User: How does this minibinder sit on its target, the archaeal large ribosomal subunit protein uL30?

Target: MLAVIKVRGSNKTDVHIRRAFQELRLLKNNHLVLVDESQIGQVRKAKDYVTWGEIDEEHLLKLLQERGRMTGNKPLDDTVLNELGFGSLKEVASRLLDGSLKIRDIENMKPVFRMNPPRKGYHSTKRTVKTKGALGYRGKDINKLIDAMLEGGKSGQGEN

Starting design: SEEERAREIIFMAYLTSKKMPEKWDLVERVLRRLAEEMKGDPKIAAAVEFQLARLERLRRKAAQ

Predicted complex (target, then binder):
Amino acid sequence: MLAVIKVRGSNKTDVHIRRAFQELRLLKNNHLVLVDESQIGQVRKAKDYVTWGEIDEEHLLKLLQERGRMTGNKPLDDTVLNELGFGSLKEVASRLLDGSLKIRDIENMKPVFRMNPPRKGYHSTKRTVKTKGALGYRGKDINKLIDAMLEGGKSGQGEN
Amino acid sequence: SEEERAREIIFMAYLTSKKMPEKWDLVERVLRRLAEEMKGDPKIAAAVEFQLARLERLRRKAAQ
């Protein structure tokens, strides 16, 4: 499972790139979506505007706890989880990672996670990770970025 | 554990009812058996009741 994060604006882009963002539901900067192998083609079309990598269970759980939202912008609650047979968000995270559950299988859950800008900001948003920028595939380092974007809502933590 | 088994059954009943309308009668039978087996667990009982009610809503919609 890949986490895909929009790191720069795409307002004056090719129509095909804008369509890729619409299909990914990834329309605003610092939004995060969870993507499987069937969607990697759309991610690659948007490669100059996003960063992505393999999210782990620990960070997926944090993401669900802090940024998971239902219709009406309500947090995920224990009643909804219990109704679907889940005892915990950890079980939800585990099943999302092993592919036995899709985000779309959870009725009324929003498919997009709204993140803060990362603490200490991005590297250059015009260069790839391989060239010391912020764009493109970053593998497991996506989890460090996710932490920085969850912590970005904490005042007094972001010096430098 | 008995709770973990029950939760797995509830989730599979949910997915099966969503994806396979031809199995709705089977799903109902499984859920009603689980409700009887787990009647002393209020969280499981509430989850089963929700899924049975959801299944009836699916049947009514399909009959329209």
């Amino acid at each position: 499972m890949l986490a895909v994060i929009k790191v720069r604006g795409s307002n004056k882009t090719d129509v095909h790139i804008r369509r890729a963002f619409q299909e990914l539901r990834l329309l605003k900067n610092n939004h995060l979506v969870l993507v499987d192998e069937s969607q990697i083609g759309q991610v690659r079309k948007a490669k100059d505007y996003v960063t992505w990598g393999e999210i782990d269970e620990e960070h997926l759980l944090k993401l669900l706890q802090e940024r998971g939202r239902m219709t009406g912008n309500k947090p995920l609650d224990d009643t909804v989880l219990n109704e679907l047979g889940f005892g915990s968000l950890k079980e939800v995270a585990s099943r999302l990672l092993d592919g036995s559950l899709k985000i779309r299988d959870i009725e009324n859950m929003k498919p997009v996670f709204r993140m803060n800008p990362p603490r200490k900001g991005y590297h250059s948003t015009k260069r790839t990770v391989k060239t010391k920028g912020a764009l493109g595939y970053r593998g497991k380092d996506i989890n460090k970025l996710i932490d920085a974007m969850l912590e970005g809502g904490k005042s007094g933590q972001g010096e430098n | 554990s008995e709770e973990e088994r029950a939760r797995e059954i509830i989730f599979m009943a949910y997915l099966t009812s969503k994806k396979m309308p031809e199995k709705w009668d089977l799903v109902e039978r499984v859920l009603r058996r689980l409700a009887e087996e787990m009647k002393g667990d209020p969280k499981i009982a509430a989850a089963v009741e929700f899924q049975l009610a959801r299944l009836e809503r699916l049947r009514r919609k399909a009959a329209q």

Expert: Structures and outcomes here are all computed, with nothing measured in a lab. The binder has 64 residues, so every higher residue number below belongs to the target.

On binder helix 1, Arg7, Ile10, Phe11 and Tyr14 cover the target's Leu84 to Gly87 stretch, while Leu15 and Lys18 meet Asp105. Helix 3 lies against Asn82 and Glu83, and its Arg54 pairs with Glu107.

User: What does Arg7His + Lys18Trp do?

Expert: Arg7 hydrogen-bonds to Asn82 and the Phe86 backbone; Lys18 bonds to the Arg104 backbone and pairs with Asp105. The mutant scores far below the start. It has no reliable placement, perhaps because neither ring replaces a long, positive side chain.

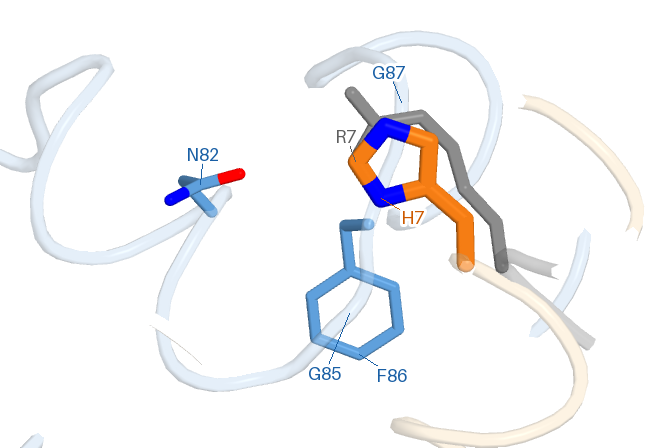
Arg7His, old side chain gray and new orange, with target Asn82 and Gly85 to Gly87 in blue. In every panel, a dashed line is a polar contact in that particular model; the text follows the consensus of the predictions, so the two can differ.

User: And Ile10Phe + Lys19Glu + Lys43Asp?

Expert: Ile10 rests on Gly85, Lys19 grazes Asp105, and the Lys43 backbone bonds to Asn82. Predicted affinity falls sharply, leaving no dependable pose. Crowding at Gly85 or added negative charge near an acidic surface could be responsible.

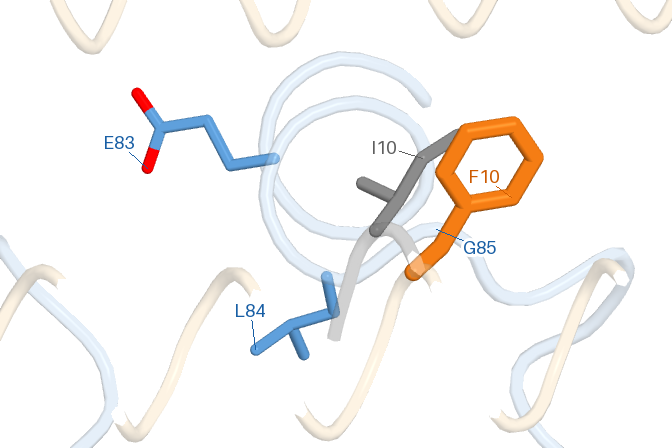
Ile10Phe beside target Glu83, Leu84 and Gly85.

User: What about Lys18Asn + Ala47Ile + Phe50Tyr?

Expert: Lys18 holds Arg104 and Asp105, Ala47 touches Asn82, and Phe50 lies against Glu83. This is predicted to be very damaging. The docking becomes uncertain; isoleucine may be too bulky where alanine fits.

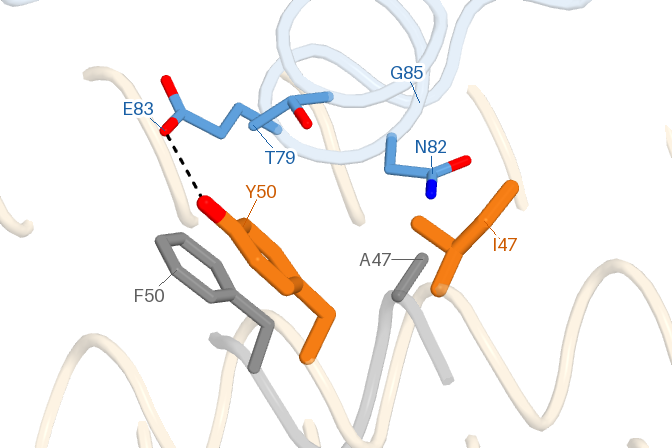
Phe50Tyr and Ala47Ile near target Thr79, Asn82 and Glu83.

User: How does Phe11Met + Ala47Gln + Phe50Arg fare?

Expert: Phe11 nestles among Phe86, Arg95 and Leu101, while Ala47 and Phe50 cover Asn82 and Glu83. The mutant scores far below the start and finds no convincing position, possibly because both helices lose aromatic packing.

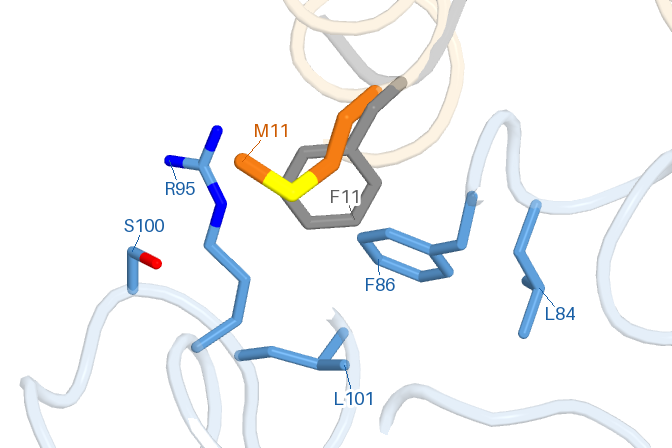
Phe11Met among target Phe86, Arg95 and Leu101.

User: Ile10Thr + Lys18Phe + Ala47Pro?

Expert: Ile10 touches Gly85, Lys18 engages Arg104 and Asp105, and Ala47 meets Asn82. Predicted affinity falls steeply. No clear complex emerges; proline may distort helix 3, though its effect is not isolated.

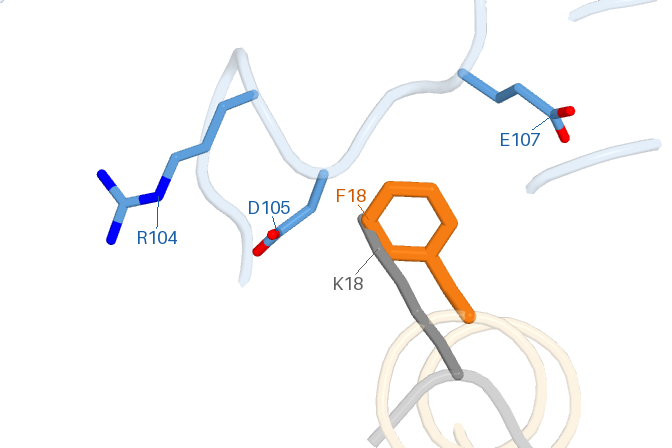
Lys18Phe near target Arg104, Asp105 and Glu107.

User: What happens with Phe11Met + Phe50Asn + Gln51Leu?

Expert: Phe11 sits in the Phe86 patch, Phe50 contacts Glu83, and Gln51 bonds to the Glu83 backbone. The set is predicted to be severely damaging. Its placement is unresolved, plausibly because two rings disappear and leucine's side chain cannot hydrogen-bond.

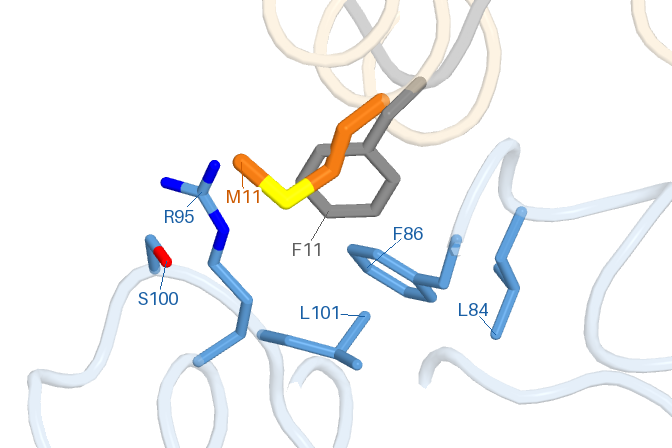
Phe11Met with target Leu84, Phe86 and Leu101.

User: And Arg7Glu + Leu15Glu + Ala47Asp?

Expert: Arg7 lies along Gly85 to Gly87, Leu15 against Asp105, and Ala47 against Asn82. This scores far below the start, without a trustworthy pose. The new carboxylates may repel the target's acidic residues.

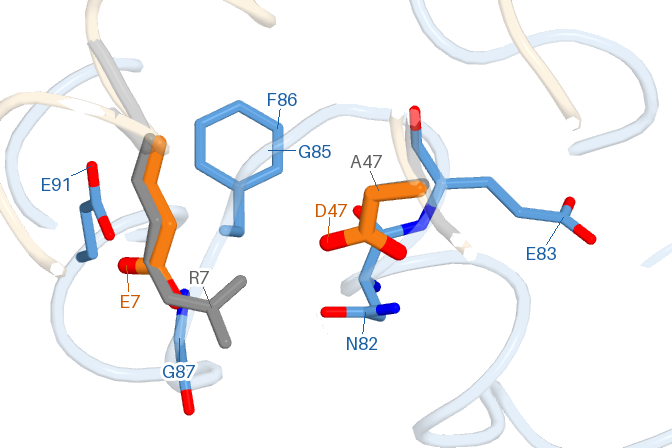
Arg7Glu and Ala47Asp, overlaid on the earlier pose, near target Asn82, Glu83 and Phe86.

User: What does Glu8Phe + Tyr14Phe do?

Expert: Glu8 only brushes Arg95; Tyr14 contacts Leu84 and bonds to the Asp105 backbone. Predicted affinity falls. Phe8 finds no lasting partner, while Phe14 lies against Glu83, Leu84 and Asp105 without the hydrogen bond, suggesting that the hydroxyl matters. Arg7 and Lys18 also lose their bonds to Asn82 and Arg104.

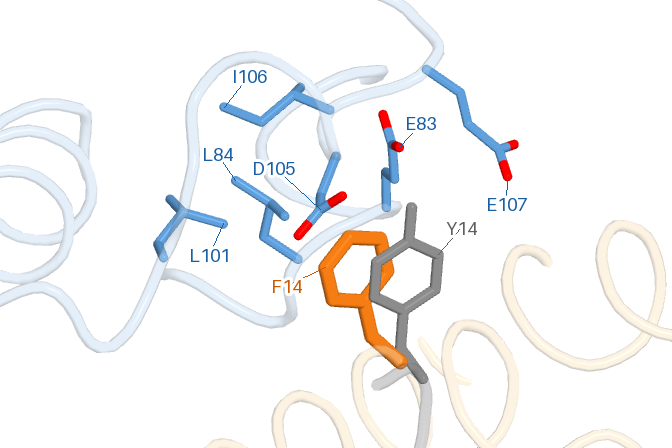
Tyr14Phe beside target Glu83, Leu84 and Asp105.

User: How about Phe11Glu + Gln51Asn + Arg54Phe?

Expert: Phe11 covers Phe86 and Leu101, Gln51 bonds to Glu83, and Arg54 forms a salt bridge with Glu107. The mutant is predicted to be highly damaging. It has no settled position, perhaps from putting charge on a greasy patch and removing the bridge.

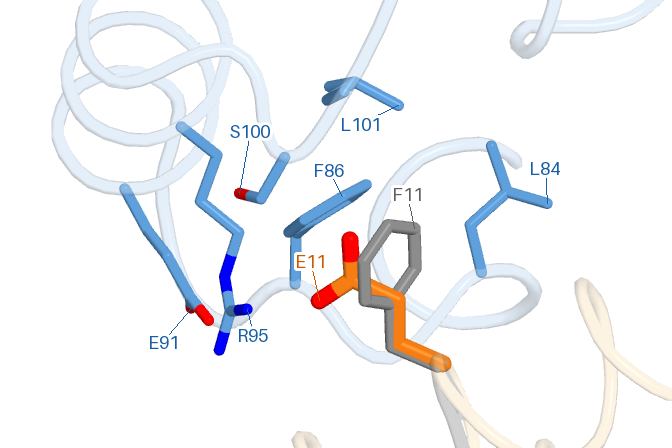
Phe11Glu, overlaid on the earlier pose, near target Phe86, Arg95 and Leu101.

User: Arg7Ser + Phe11Thr + Tyr14His?

Expert: The original residues together cover Leu84 to Gly87 and reach Leu101 and Asp105. Predicted affinity falls a long way. The docking is unreliable, probably because smaller, polar replacements leave that surface uncovered.

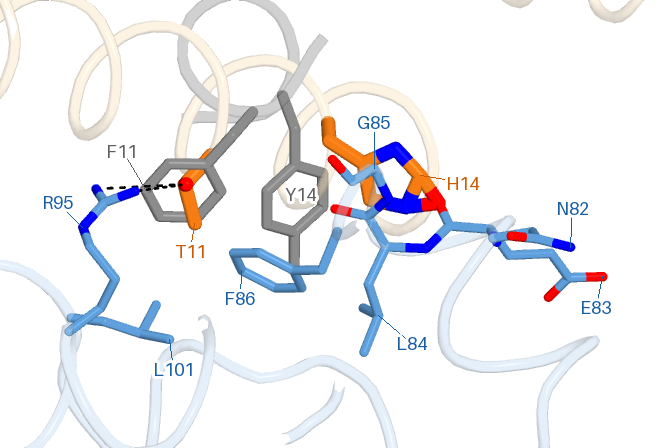
Phe11Thr and Tyr14His with target Leu84, Phe86 and Leu101.

User: What about Ala46Gln + Ala47Gly + Phe50Leu?

Expert: Ala46 hardly reaches Asn82, Ala47 rests on it, and Phe50 leans on Glu83. This is predicted to be advantageous and becomes the best design so far. Gln46 hydrogen-bonds to Asn82, Gly47 skims the surface, and Leu50 contacts Thr79 and Glu83. Helix 3 may fit more snugly, outweighing hydrogen bonds lost by Arg7 and Lys43, but no single substitution can take the credit.

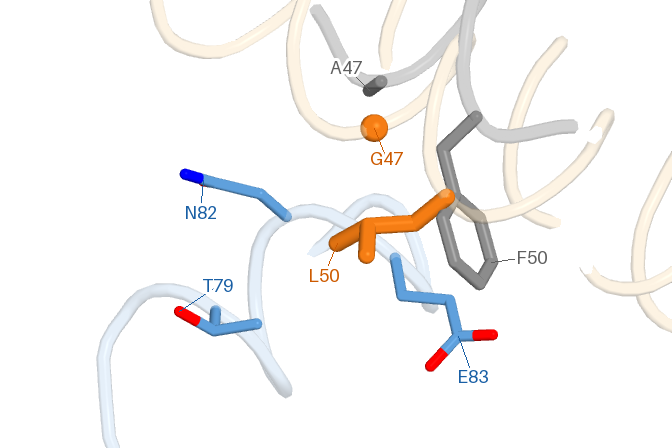
Phe50Leu and Ala47Gly beside target Thr79, Asn82 and Glu83.

User: On that design, what does Tyr14Val + Lys43Glu do?

Expert: Tyr14 now lies against Glu83, Leu84 and Asp105 and bonds to the Asp105 and Glu107 backbones; Lys43 touches Asn82. The mutant scores far below the best design so far, with no credible pose. Valine probably lacks the reach, and glutamate may add repulsion.

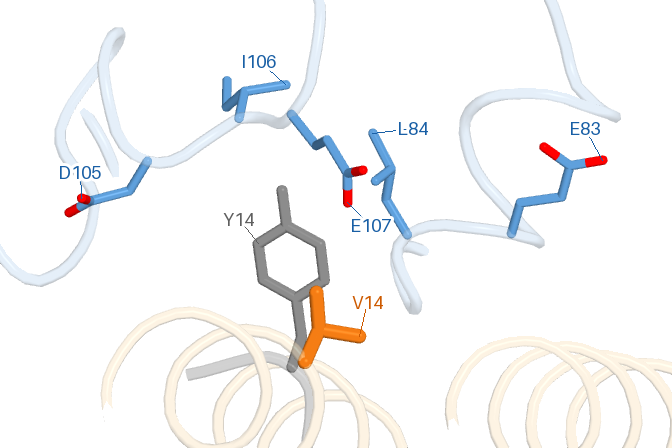
Tyr14Val near target Leu84, Asp105 and Glu107.

User: And Met12Lys + Val48Ile?

Expert: Neither original residue touches the target consistently. Predicted affinity rises, and both substitutions are carried forward. The replacements make no steady contact either, and Arg7 slips off Gly87, so the contacts do not explain the gain.

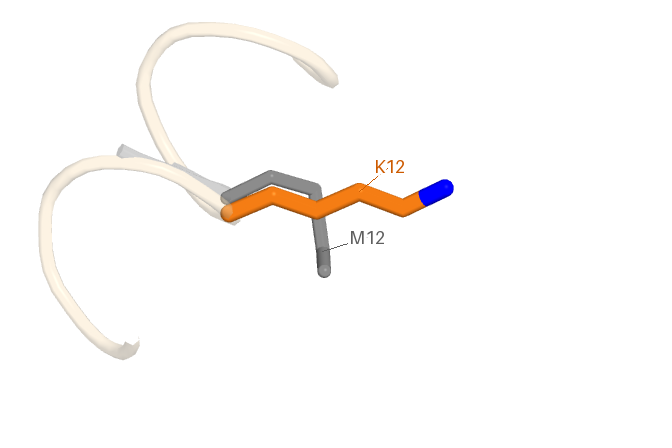
Met12Lys, with no target residue close enough to draw.

User: How does Arg7Tyr + Glu8Phe + Tyr14Lys fare?

Expert: Arg7 rests on Gly85 and Phe86, Glu8 now pairs with Arg95, and Tyr14 bonds to Asp105 and Glu107. The combination is predicted to be very damaging. Its placement is uncertain, plausibly because the salt bridge and tyrosine's contacts go together.

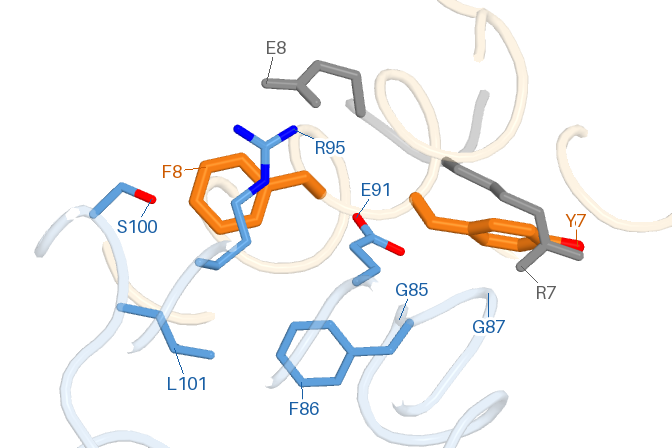
Arg7Tyr and Glu8Phe near target Gly85, Phe86 and Arg95.

User: Lys18Ile + Lys43Gln?

Expert: Lys18 bonds to the Arg104 backbone and touches Asp105; Lys43 touches Asn82. The pair is predicted to be tolerated, scoring about level, and is not kept. Ile18 and Gln43 still contact Asp105 and Asn82, suggesting that neither positive charge is essential here.

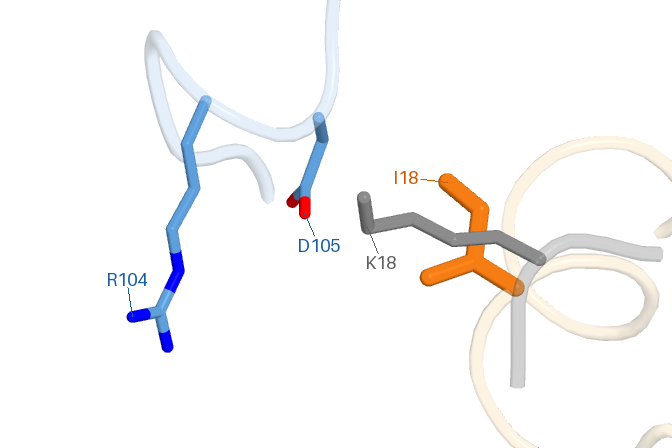
Lys18Ile beside target Arg104 and Asp105.

User: What happens with Trp24Arg + Glu49Arg + Gln51Asn?

Expert: Trp24, on helix 2, and Glu49 have no regular target partner, while Gln51 bonds to the Glu83 backbone. The mutant scores above the best design so far and replaces it. Asn51 keeps that bond, Lys19 gains a salt bridge to Asp105, and Lys18 disengages. Neither arginine makes steady contact, though extra positive charge may suit this acidic site.

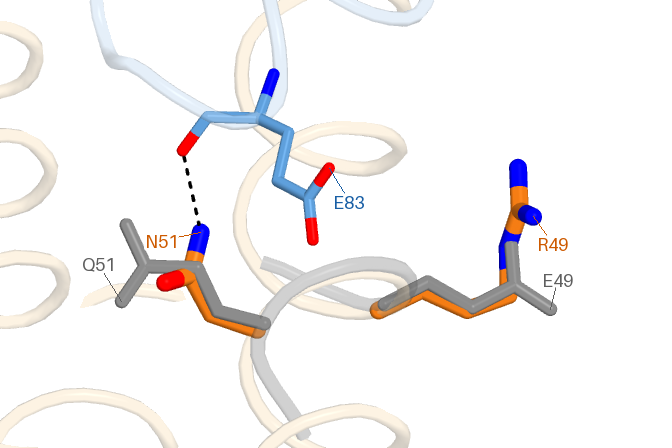
Gln51Asn and Glu49Arg with target Glu83.

User: And Tyr14Ser + Gln46Glu + Asn51Ala?

Expert: All three make hydrogen bonds: Tyr14 to Asp105 and Glu107, Gln46 to Asn82, and Asn51 to Glu83. Predicted affinity falls sharply. The replacements scarcely touch the target, and a new salt bridge from Arg57 to Glu83 apparently cannot compensate.

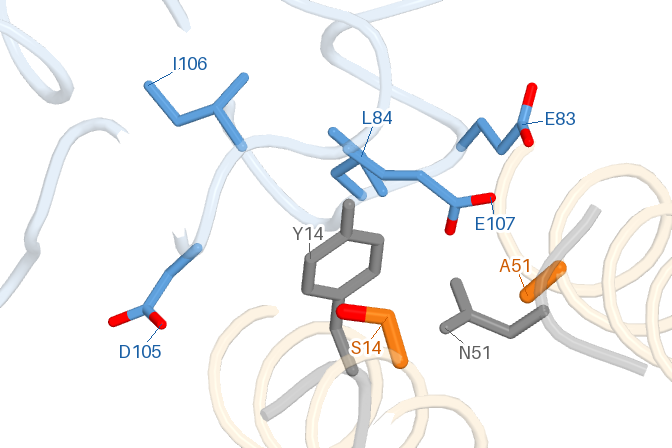
Tyr14Ser and Asn51Ala near target Glu83, Leu84 and Asp105.

User: What about Tyr14Leu + Lys18Met + Lys19Ile?

Expert: Tyr14 links Glu83 and Leu84 with Asp105 and Glu107, Lys18 has no stable partner, and Lys19 pairs with Asp105. This scores far below the best design so far. No dependable pose remains, perhaps because nonpolar side chains cannot supply the polar bonds.

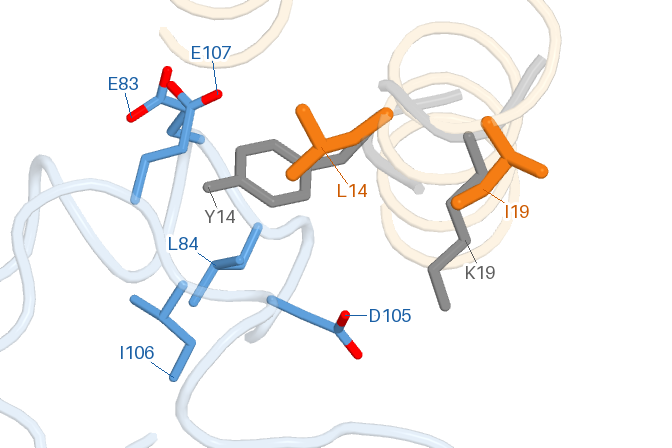
Tyr14Leu and Lys19Ile, overlaid on the earlier pose, near target Leu84, Asp105 and Glu107.

User: How about Glu8Asp + Gln46Ala + Asn51Arg?

Expert: Glu8 pairs with Arg95, Gln46 bonds to Asn82, and Asn51 to the Glu83 backbone. The mutant is predicted to be strongly damaging. Arg51 forms salt bridges with Glu83 and Glu107, but the backbone bond is gone, and Asp8 and Ala46 seem too short to hold their partners.

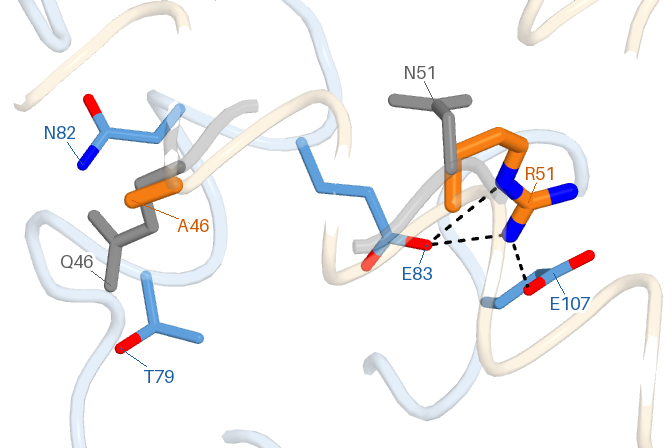
Asn51Arg and Gln46Ala near target Asn82, Glu83 and Glu107.

User: Which design is best overall?

Expert: The one carrying Met12Lys + Trp24Arg + Ala46Gln + Ala47Gly + Val48Ile + Glu49Arg + Phe50Leu + Gln51Asn. It scores far above the start, and its interface is confidently predicted.

Final design: SEEERAREIIFKAYLTSKKMPEKRDLVERVLRRLAEEMKGDPKIAQGIRLNLARLERLRRKAAQ

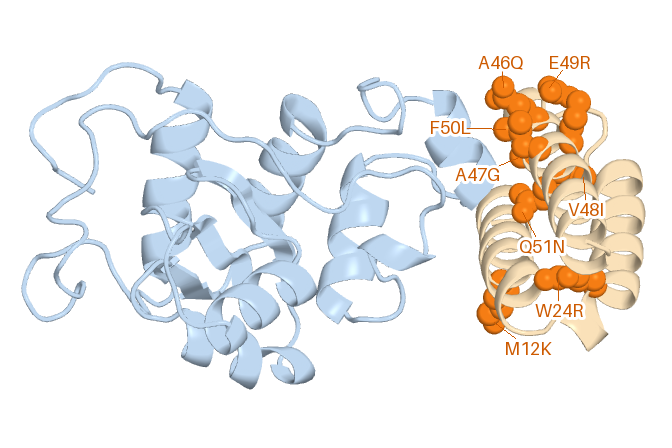
The final complex, target pale blue and binder pale orange, with substituted side chains as orange spheres.

User: So what does this target want from a binder?

Expert: On helix 1, the predictions favor a long Arg7 along Gly85 to Gly87, an aliphatic Ile10 on Gly85, and an aromatic Phe11 against Phe86, Arg95 and Leu101. Tyr14 supplies both a ring for packing and a hydroxyl for the target's backbone. Around these, Glu8 and Lys19 pair with Arg95 and Asp105.

On helix 3, they favor amides at 46 and 51 for Asn82 and the Glu83 backbone, a tiny residue at 47, leucine at 50, and a positive Arg54 facing Glu107.

They disfavor replacing Arg7, Phe11 or Tyr14, putting bulk or proline at 47, and adding acidic residues to the binding face. Every mutant combines substitutions, so these preferences at individual positions remain inferences.